Student: The target is the cobBQ-type glutamine amidotransferase domain of cobyric acid synthase from Novosphingobium aromaticivorans, and the binder is a nanobody.

Target sequence: RKLIACPILPRISNFDDLDPLKLEHGVDLHMVPPGQPIPAEAALIILPGSKSTIADLAALRAEGWDIDIFAHHRRGGLILGLCGGYQMLGKSIADPDGFEGSASAASGLGLLDVETTLHAHKALRPVSGLAMGAPFQGYEMHMGQTNGPDTEQPFAVFADGRRDGAINAGGTVFGSYVHGLLADAEL

Starting nanobody: QVQLVESGGGMVQPGGSLRLSCAASGFTFSSSYMAWVRRAPGKGPEWVSTITGDGSTTYYADSVKGRFTISRDNAKNTLYLQMNSLKPEDTALYYCARASFLLNLLLMRPDAYWGQGTQVTVSS

In silico complex, binder last:
């Protein structure tokens, strides 16, 4: 069985995105509470979405989870960031208009060569396509604009030809704005 | 148990062609989406192409679109990749896989075992 770890951020959003993993044979999902390190034996770390990305990145660092994530990456472990988690993996996050409070900015974890500027998000849009060579149906909601060289290796390609997300040069760090990705089609 | 055995690789000059095969067993091949993935020297795995169970829909990475054709023969439980107009950057170890999001994601680890694969080398 493969261990998947997800740190419980204070303002975690879309908690149900991970529910399909609880039913998947061959994997164990561990939601890591504050006060515990991310298990070194995890095959995959998922950074979830957040209602306050810059604040939750600060909370992640205060827990020492950044240290755990960097060690995991150094060992060749896989990291998937969803929405706010994707933004945290980049080089920088800017909130010049203060959508998450006052105007602010933060350095990201630097594991993806991308930069994010936050903005007011829009209504959810249904999307379908391929991610990691497998079909998905889900929805997208952008709460920021993410650009950079690693987006030239998109994580997902939509049925309408649009591209989403990023993959780092080493092929072990992934980011996406797609929700419902793990609740894949019955096949 | 699931087995996927790749073949058809070799050395070719730029502009050449190769046809890869993947013999599948241990699962219901005709109902499974299938994919080709490649790993170039010193690089992580790269998705190449995916085909639906009945073969009706195909998908390609931008880097191979127009040059590669994925196909399948469900009567023979065999997946194919026709590679035309080969370039040096196509040099890689090629693997077939079931197109499962979680399985393919977990197989992206640098230490993950993909099987033997089949080597494609494009050089003058």

What is the site like?

Tutor: It consists mostly of strands and loops, with many hydrophobic side chains and a few charged ones. All the structures and binding effects we discuss are computed rather than measured. Numbering runs sequentially along each chain, without an antibody scheme.

Student: What does Y59S/A99V/M108L do to the nanobody?

Tutor: It is predicted to impair binding. Position 59 is in CDR2 and the others are in CDR3. Neither this variant nor the start can be placed reliably on the target, so contacts offer no explanation.

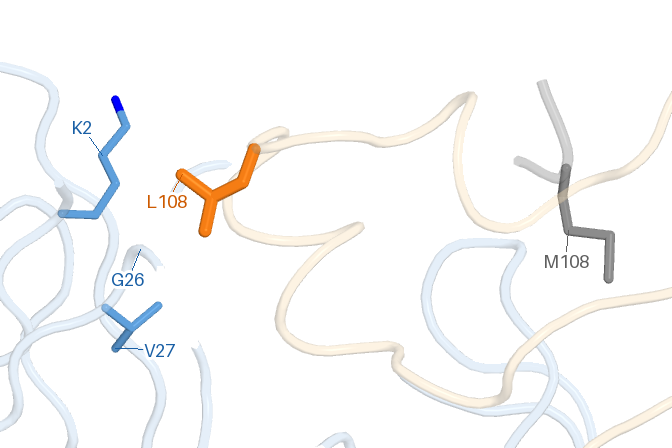
M108L is shown near target K2, G26 and V27, with the old side chain gray, the new one orange and target residues blue. The close-ups each come from a single predicted structure, whose polar contacts are dashed; the description keeps to bonds found in a majority of the models.

Student: How about G53S/L102N/R109F?

Tutor: It is expected to be a weaker binder than the start, with some doubt. CDR2 gains a hydroxyl, while CDR3 trades a leucine for an amide and a charge for a ring. The pose remains uncertain.

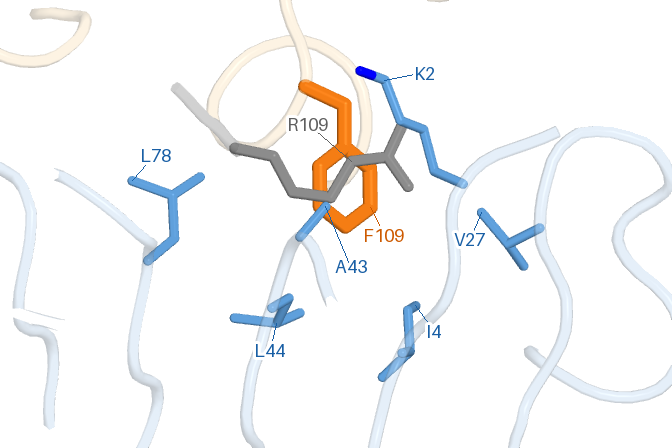
R109F is shown with target K2, I4, V27, L44 and L78.

Student: And M108F alone?

Tutor: This variant is predicted to bind worse, so we keep the start. A rigid ring replaces a flexible CDR3 side chain, but without a dependable pose the cause is unclear.

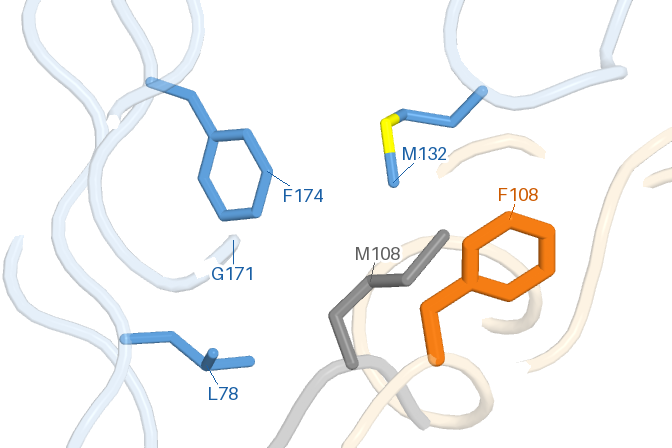
M108F appears beside target L78, M132, G171 and F174.

Student: What happens with Y33S?

Tutor: It is predicted to improve binding and becomes the best design so far. The nanobody now takes a defined pose, with S33 in CDR1 against target P135. Tyrosine may have been too bulky for that close approach.

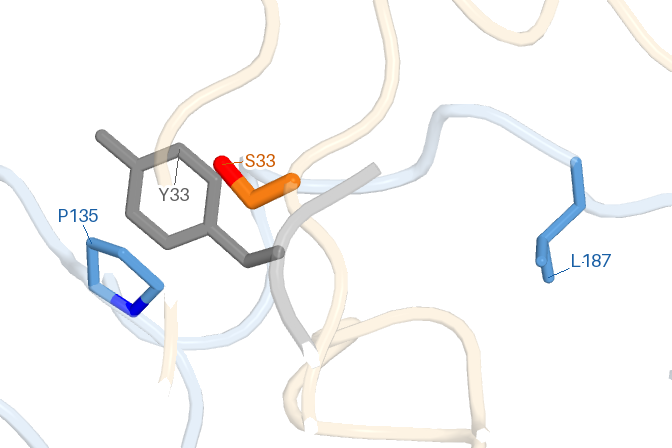
Y33S is shown with target P135 and L187.

Student: Building on that, what does S100N do?

Tutor: Predicted binding hardly changes, so it is not kept. In CDR3, S100 grazes target A134, whereas asparagine rests against target A185 and hydrogen-bonds to its backbone. Binder N104 loses its packing with target M132, which may offset the gain.

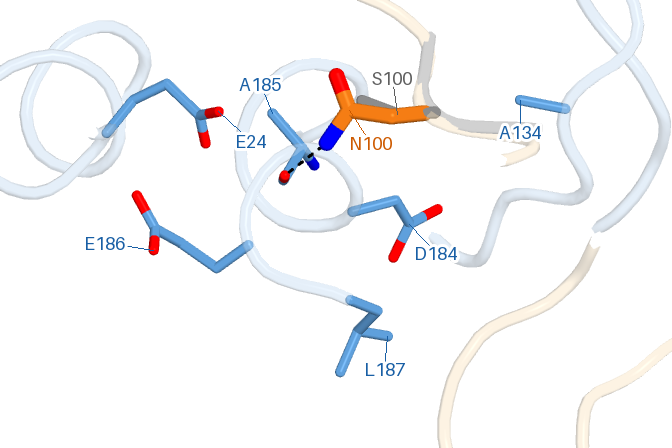
S100N appears among target A134, D184, A185 and E186.

Student: What about D111M?

Tutor: That variant is expected to be a far weaker binder. D111 in CDR3 has no lasting target contact, yet replacing it leaves the pose unresolved. Aspartate might support the loop's shape in this particular sequence, but the contacts don't explain the loss.

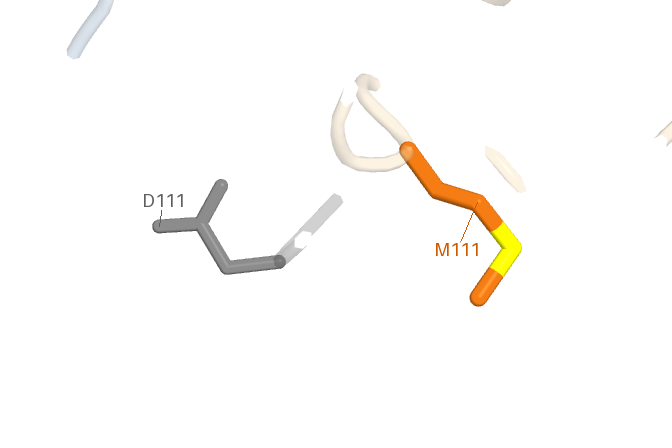
D111M is shown with no target residue near enough to draw.

Student: How does S31V/L105R fare?

Tutor: It is predicted to bind about as well as the best design so far, and is set aside. In CDR1, position 31 loses a faint contact with target E186. In CDR3, L105 lies against target L44 and F174, while arginine only brushes target L78. The pose changes too, so this doesn't show that arginine suits leucine's hydrophobic spot.

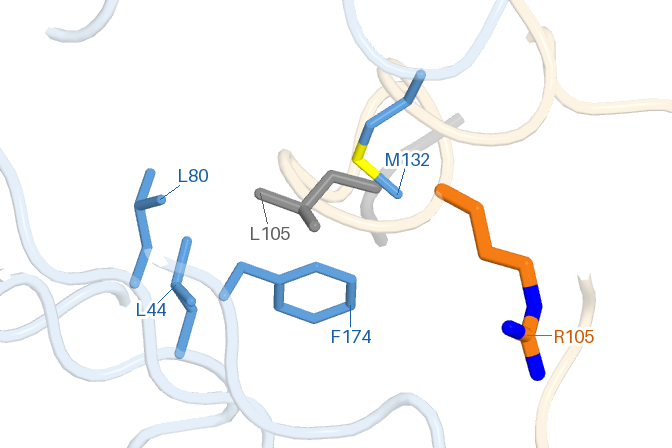
L105R is shown with target L44, L80, M132 and F174.

Student: And F101M/M108Q, both in CDR3?

Tutor: Expected binding is about the same, and neither is kept. Binder F101 sits among target L80, A131, M132, F155, L181 and L182. Methionine, also hydrophobic, retains all but L80, and binder Q108 still meets target M132. Binder S32 gains a hydrogen bond to target E186, and binder S100 and L102 reach target L187. A ring at 101 appears dispensable.

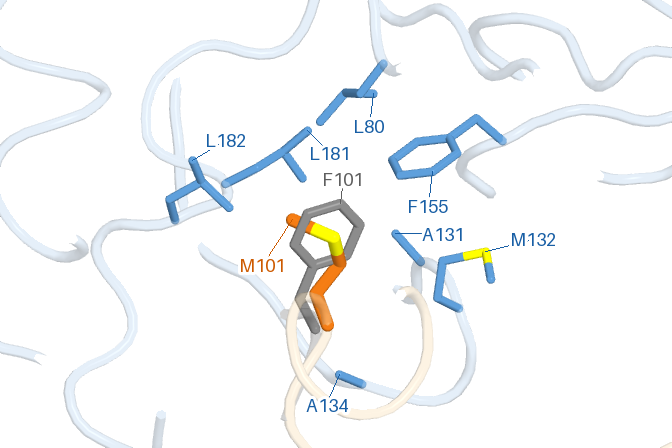
F101M appears among target L80, A131, M132, F155, L181 and L182.

Student: What comes of F101V/N104L?

Tutor: The pair is predicted to improve binding greatly and joins Y33S in the best design so far. The smaller V101 keeps target F155 and L181 and adds A134. Binder N104 hydrogen-bonds to the backbone of target M132; leucine gives up that bond but lies along target M132, G133 and A134. Binder L103 also gains target E24, while binder T50 and A99 lose contacts. Covering that target loop with a nonpolar side chain may be worth more than the hydrogen bond, though this variant cannot separate the two mutations.

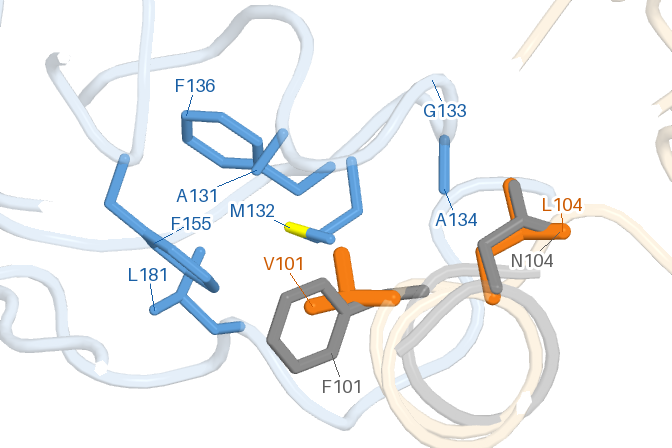
F101V and N104L are shown with target M132, G133, A134, F155 and L181.

Student: What does D54S/M108L/P110G do from there?

Tutor: It is predicted to bind slightly better, and all three carry forward. S54 in CDR2 now grazes target E186. In CDR3, L108 keeps methionine's contact with target M132, and position 110 shifts its light touch from target G76 to L78. Binder V2, T50 and L102 gain target H25, P135 and V27, respectively. Glycine's flexibility might let the loop settle, but no single mutation can take the credit.

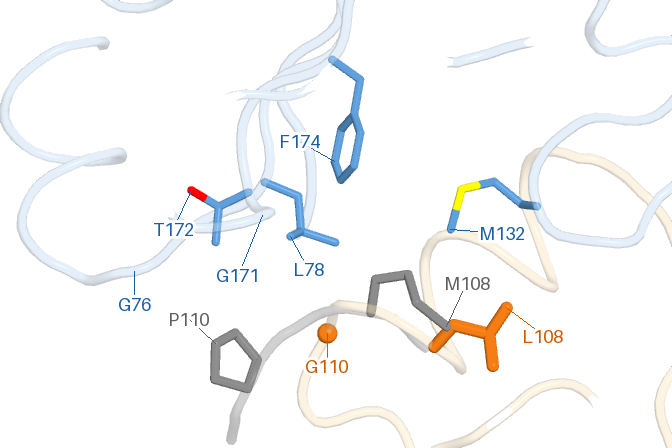
M108L and P110G appear with target G76, L78, M132 and F174.

Student: How about S33A/S54D/V101F?

Tutor: Together they are predicted to impair binding. Binder A33 still meets target P135, while D54 loses the light contact with target E186, possibly through charge repulsion. F101 reaches target M132 and L182, but binder L104 loses M132. Which change matters is unresolved here.

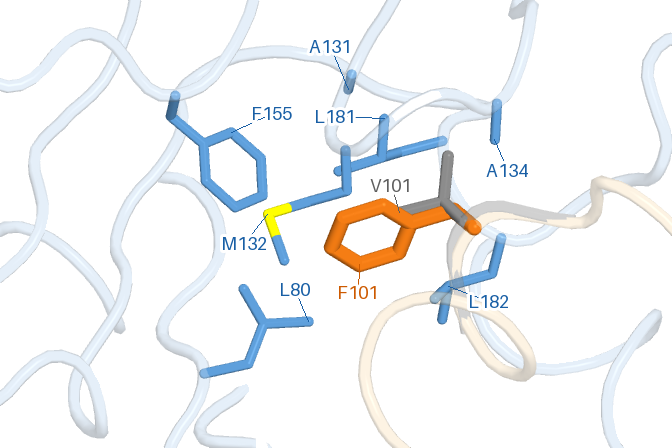
V101F is shown among target A131, M132, F155, L181 and L182.

Student: And G53Y?

Tutor: Predicted binding stays level, so glycine remains. Where glycine only skims target E186, tyrosine lies against E186 and L187. Binder S33 gains hydrogen bonds to target E186, and binder V2 loses target H25. The extra CDR2 contact brings no evident net benefit.

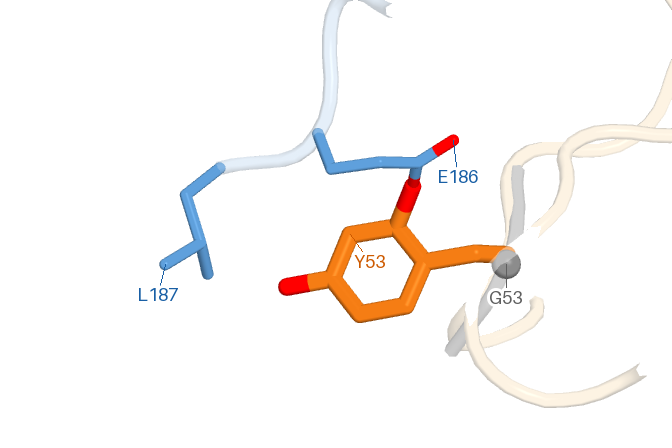
G53Y appears beside target E186 and L187.

Student: What about G53S/D111M?

Tutor: It is expected to be neither a stronger nor a weaker binder, and is not adopted. Binder S53 hydrogen-bonds to target E186. M111 touches target L78 and bonds through its own backbone to target K2, while binder R109 loses target M132. D111M was very costly earlier, so its effect seems to depend on the surrounding sequence.

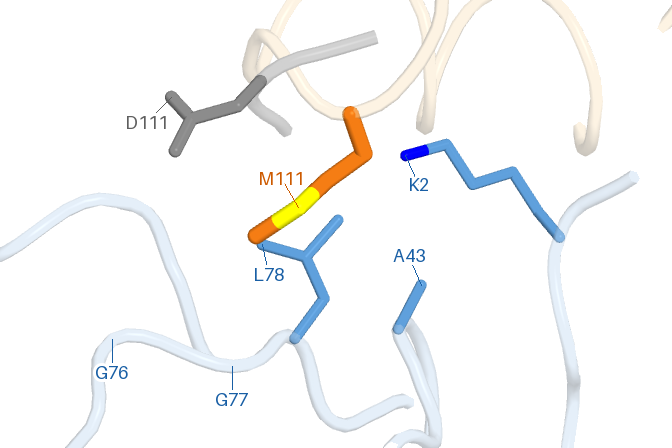
D111M is shown with target K2, A43, G76 and L78.

Student: What happens with S32Y/G53S/V101R?

Tutor: This variant is predicted to bind far worse. The pose shifts, with binder Y32 just reaching target E186 and S53 making no stable contact. Valine at 101 sits among target A131, A134, F155 and L181, whereas arginine forms salt bridges with target E24 and D184. Burying a charge in that hydrophobic patch is probably unfavorable, although the other mutations may contribute.

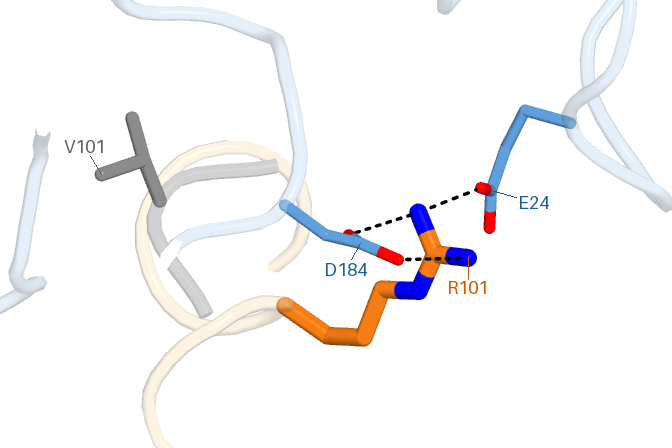
V101R appears with target E24 and D184.

Student: And V101F by itself?

Tutor: It leaves predicted binding about unchanged, so valine stays. The ring adds target L80 and M132 but gives up A134, and binder L104 again loses target M132. Binder Q1, S32 and S33 gain hydrogen bonds. Since either side chain serves, N104L is the likelier source of the earlier large gain, and S33A or S54D probably contributes to the loss with S33A/S54D/V101F.

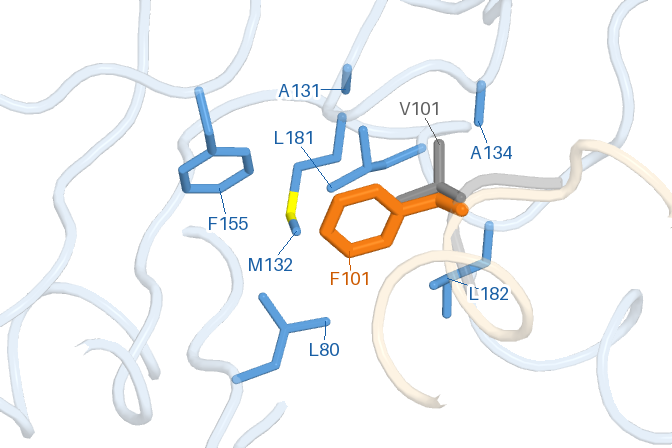
V101F is shown with target L80, M132, A134, F155 and L181.

Student: What does S54K do?

Tutor: It makes little difference to expected binding and is not kept. Lysine contacts target E186 more fully than serine does, but forms no salt bridge. Binder S33 and T52 gain hydrogen bonds to target D184 and E186, respectively, while binder V2 loses target H25. Competition from water may limit the value of such bonds.

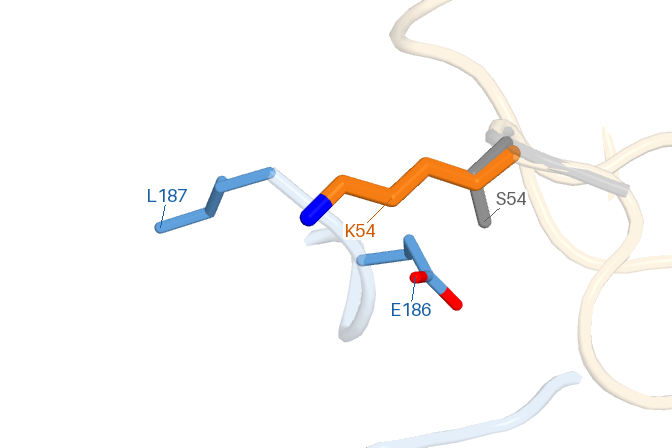
S54K appears beside target E186 and L187.

Student: How does L103H/R109N fare?

Tutor: These CDR3 mutations are predicted to impair binding. Histidine keeps only a trace of leucine's contact with target E24. Binder R109 stretches across target L78, M132 and F174 and hydrogen-bonds to the G171 backbone; asparagine retains only L78 and bonds to the target A43 backbone instead. Lost reach is a plausible cause, but neither mutation is isolated, and other contacts shift too.

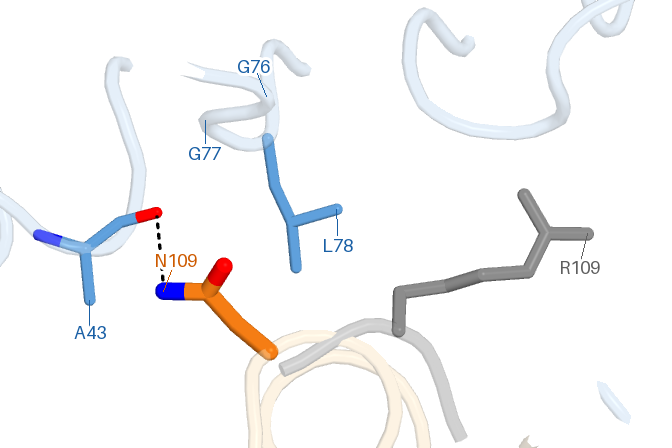
R109N is shown with target A43, G76, G77 and L78.

Student: Which design is best overall?

Tutor: The one carrying Y33S/D54S/F101V/N104L/M108L/P110G. It is predicted to bind far better than the start, with a confidently modelled interface.

Its sequence: QVQLVESGGGMVQPGGSLRLSCAASGFTFSSSSMAWVRRAPGKGPEWVSTITGSGSTTYYADSVKGRFTISRDNAKNTLYLQMNSLKPEDTALYYCARASVLLLLLLLRGDAYWGQGTQVTVSS

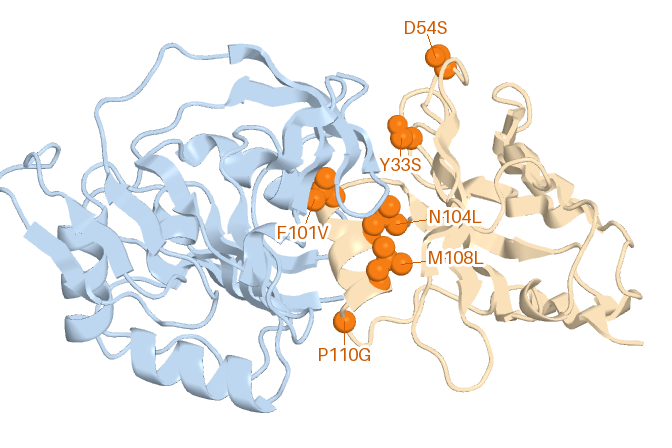
The whole complex shows the target in pale blue and the binder in pale orange, with side chains that differ from the start as orange spheres.

Student: So what does this target want from a binder?

Tutor: The predictions favor a largely hydrophobic CDR3. Binder 101 wants a nonpolar side chain against target F155 and L181, with some freedom in size, and leucine appears to suit 104, along target M132 to A134. Binder L102 covers target I4, L21 and V27, binder L105 meets target L44, M132, F155 and F174, and binder L108 adds to the cover of M132. The long binder R109 combines packing with a backbone hydrogen bond, and binder L103 and R98 meet target E24, the latter through a salt bridge.

Outside CDR3, they favor a small residue, serine, at binder 33 against target P135, with binder W47, T50 and Y59 lining the target stretch from L130 to P135. Extra contacts around target E186 bring little predicted gain. The predictions argue against tyrosine at 33 and, less directly, against arginine at 101 or replacing L103 and R109 together. They also call for care at binder 111, where a mutation can be costly even though the original residue has no steady contact with the target.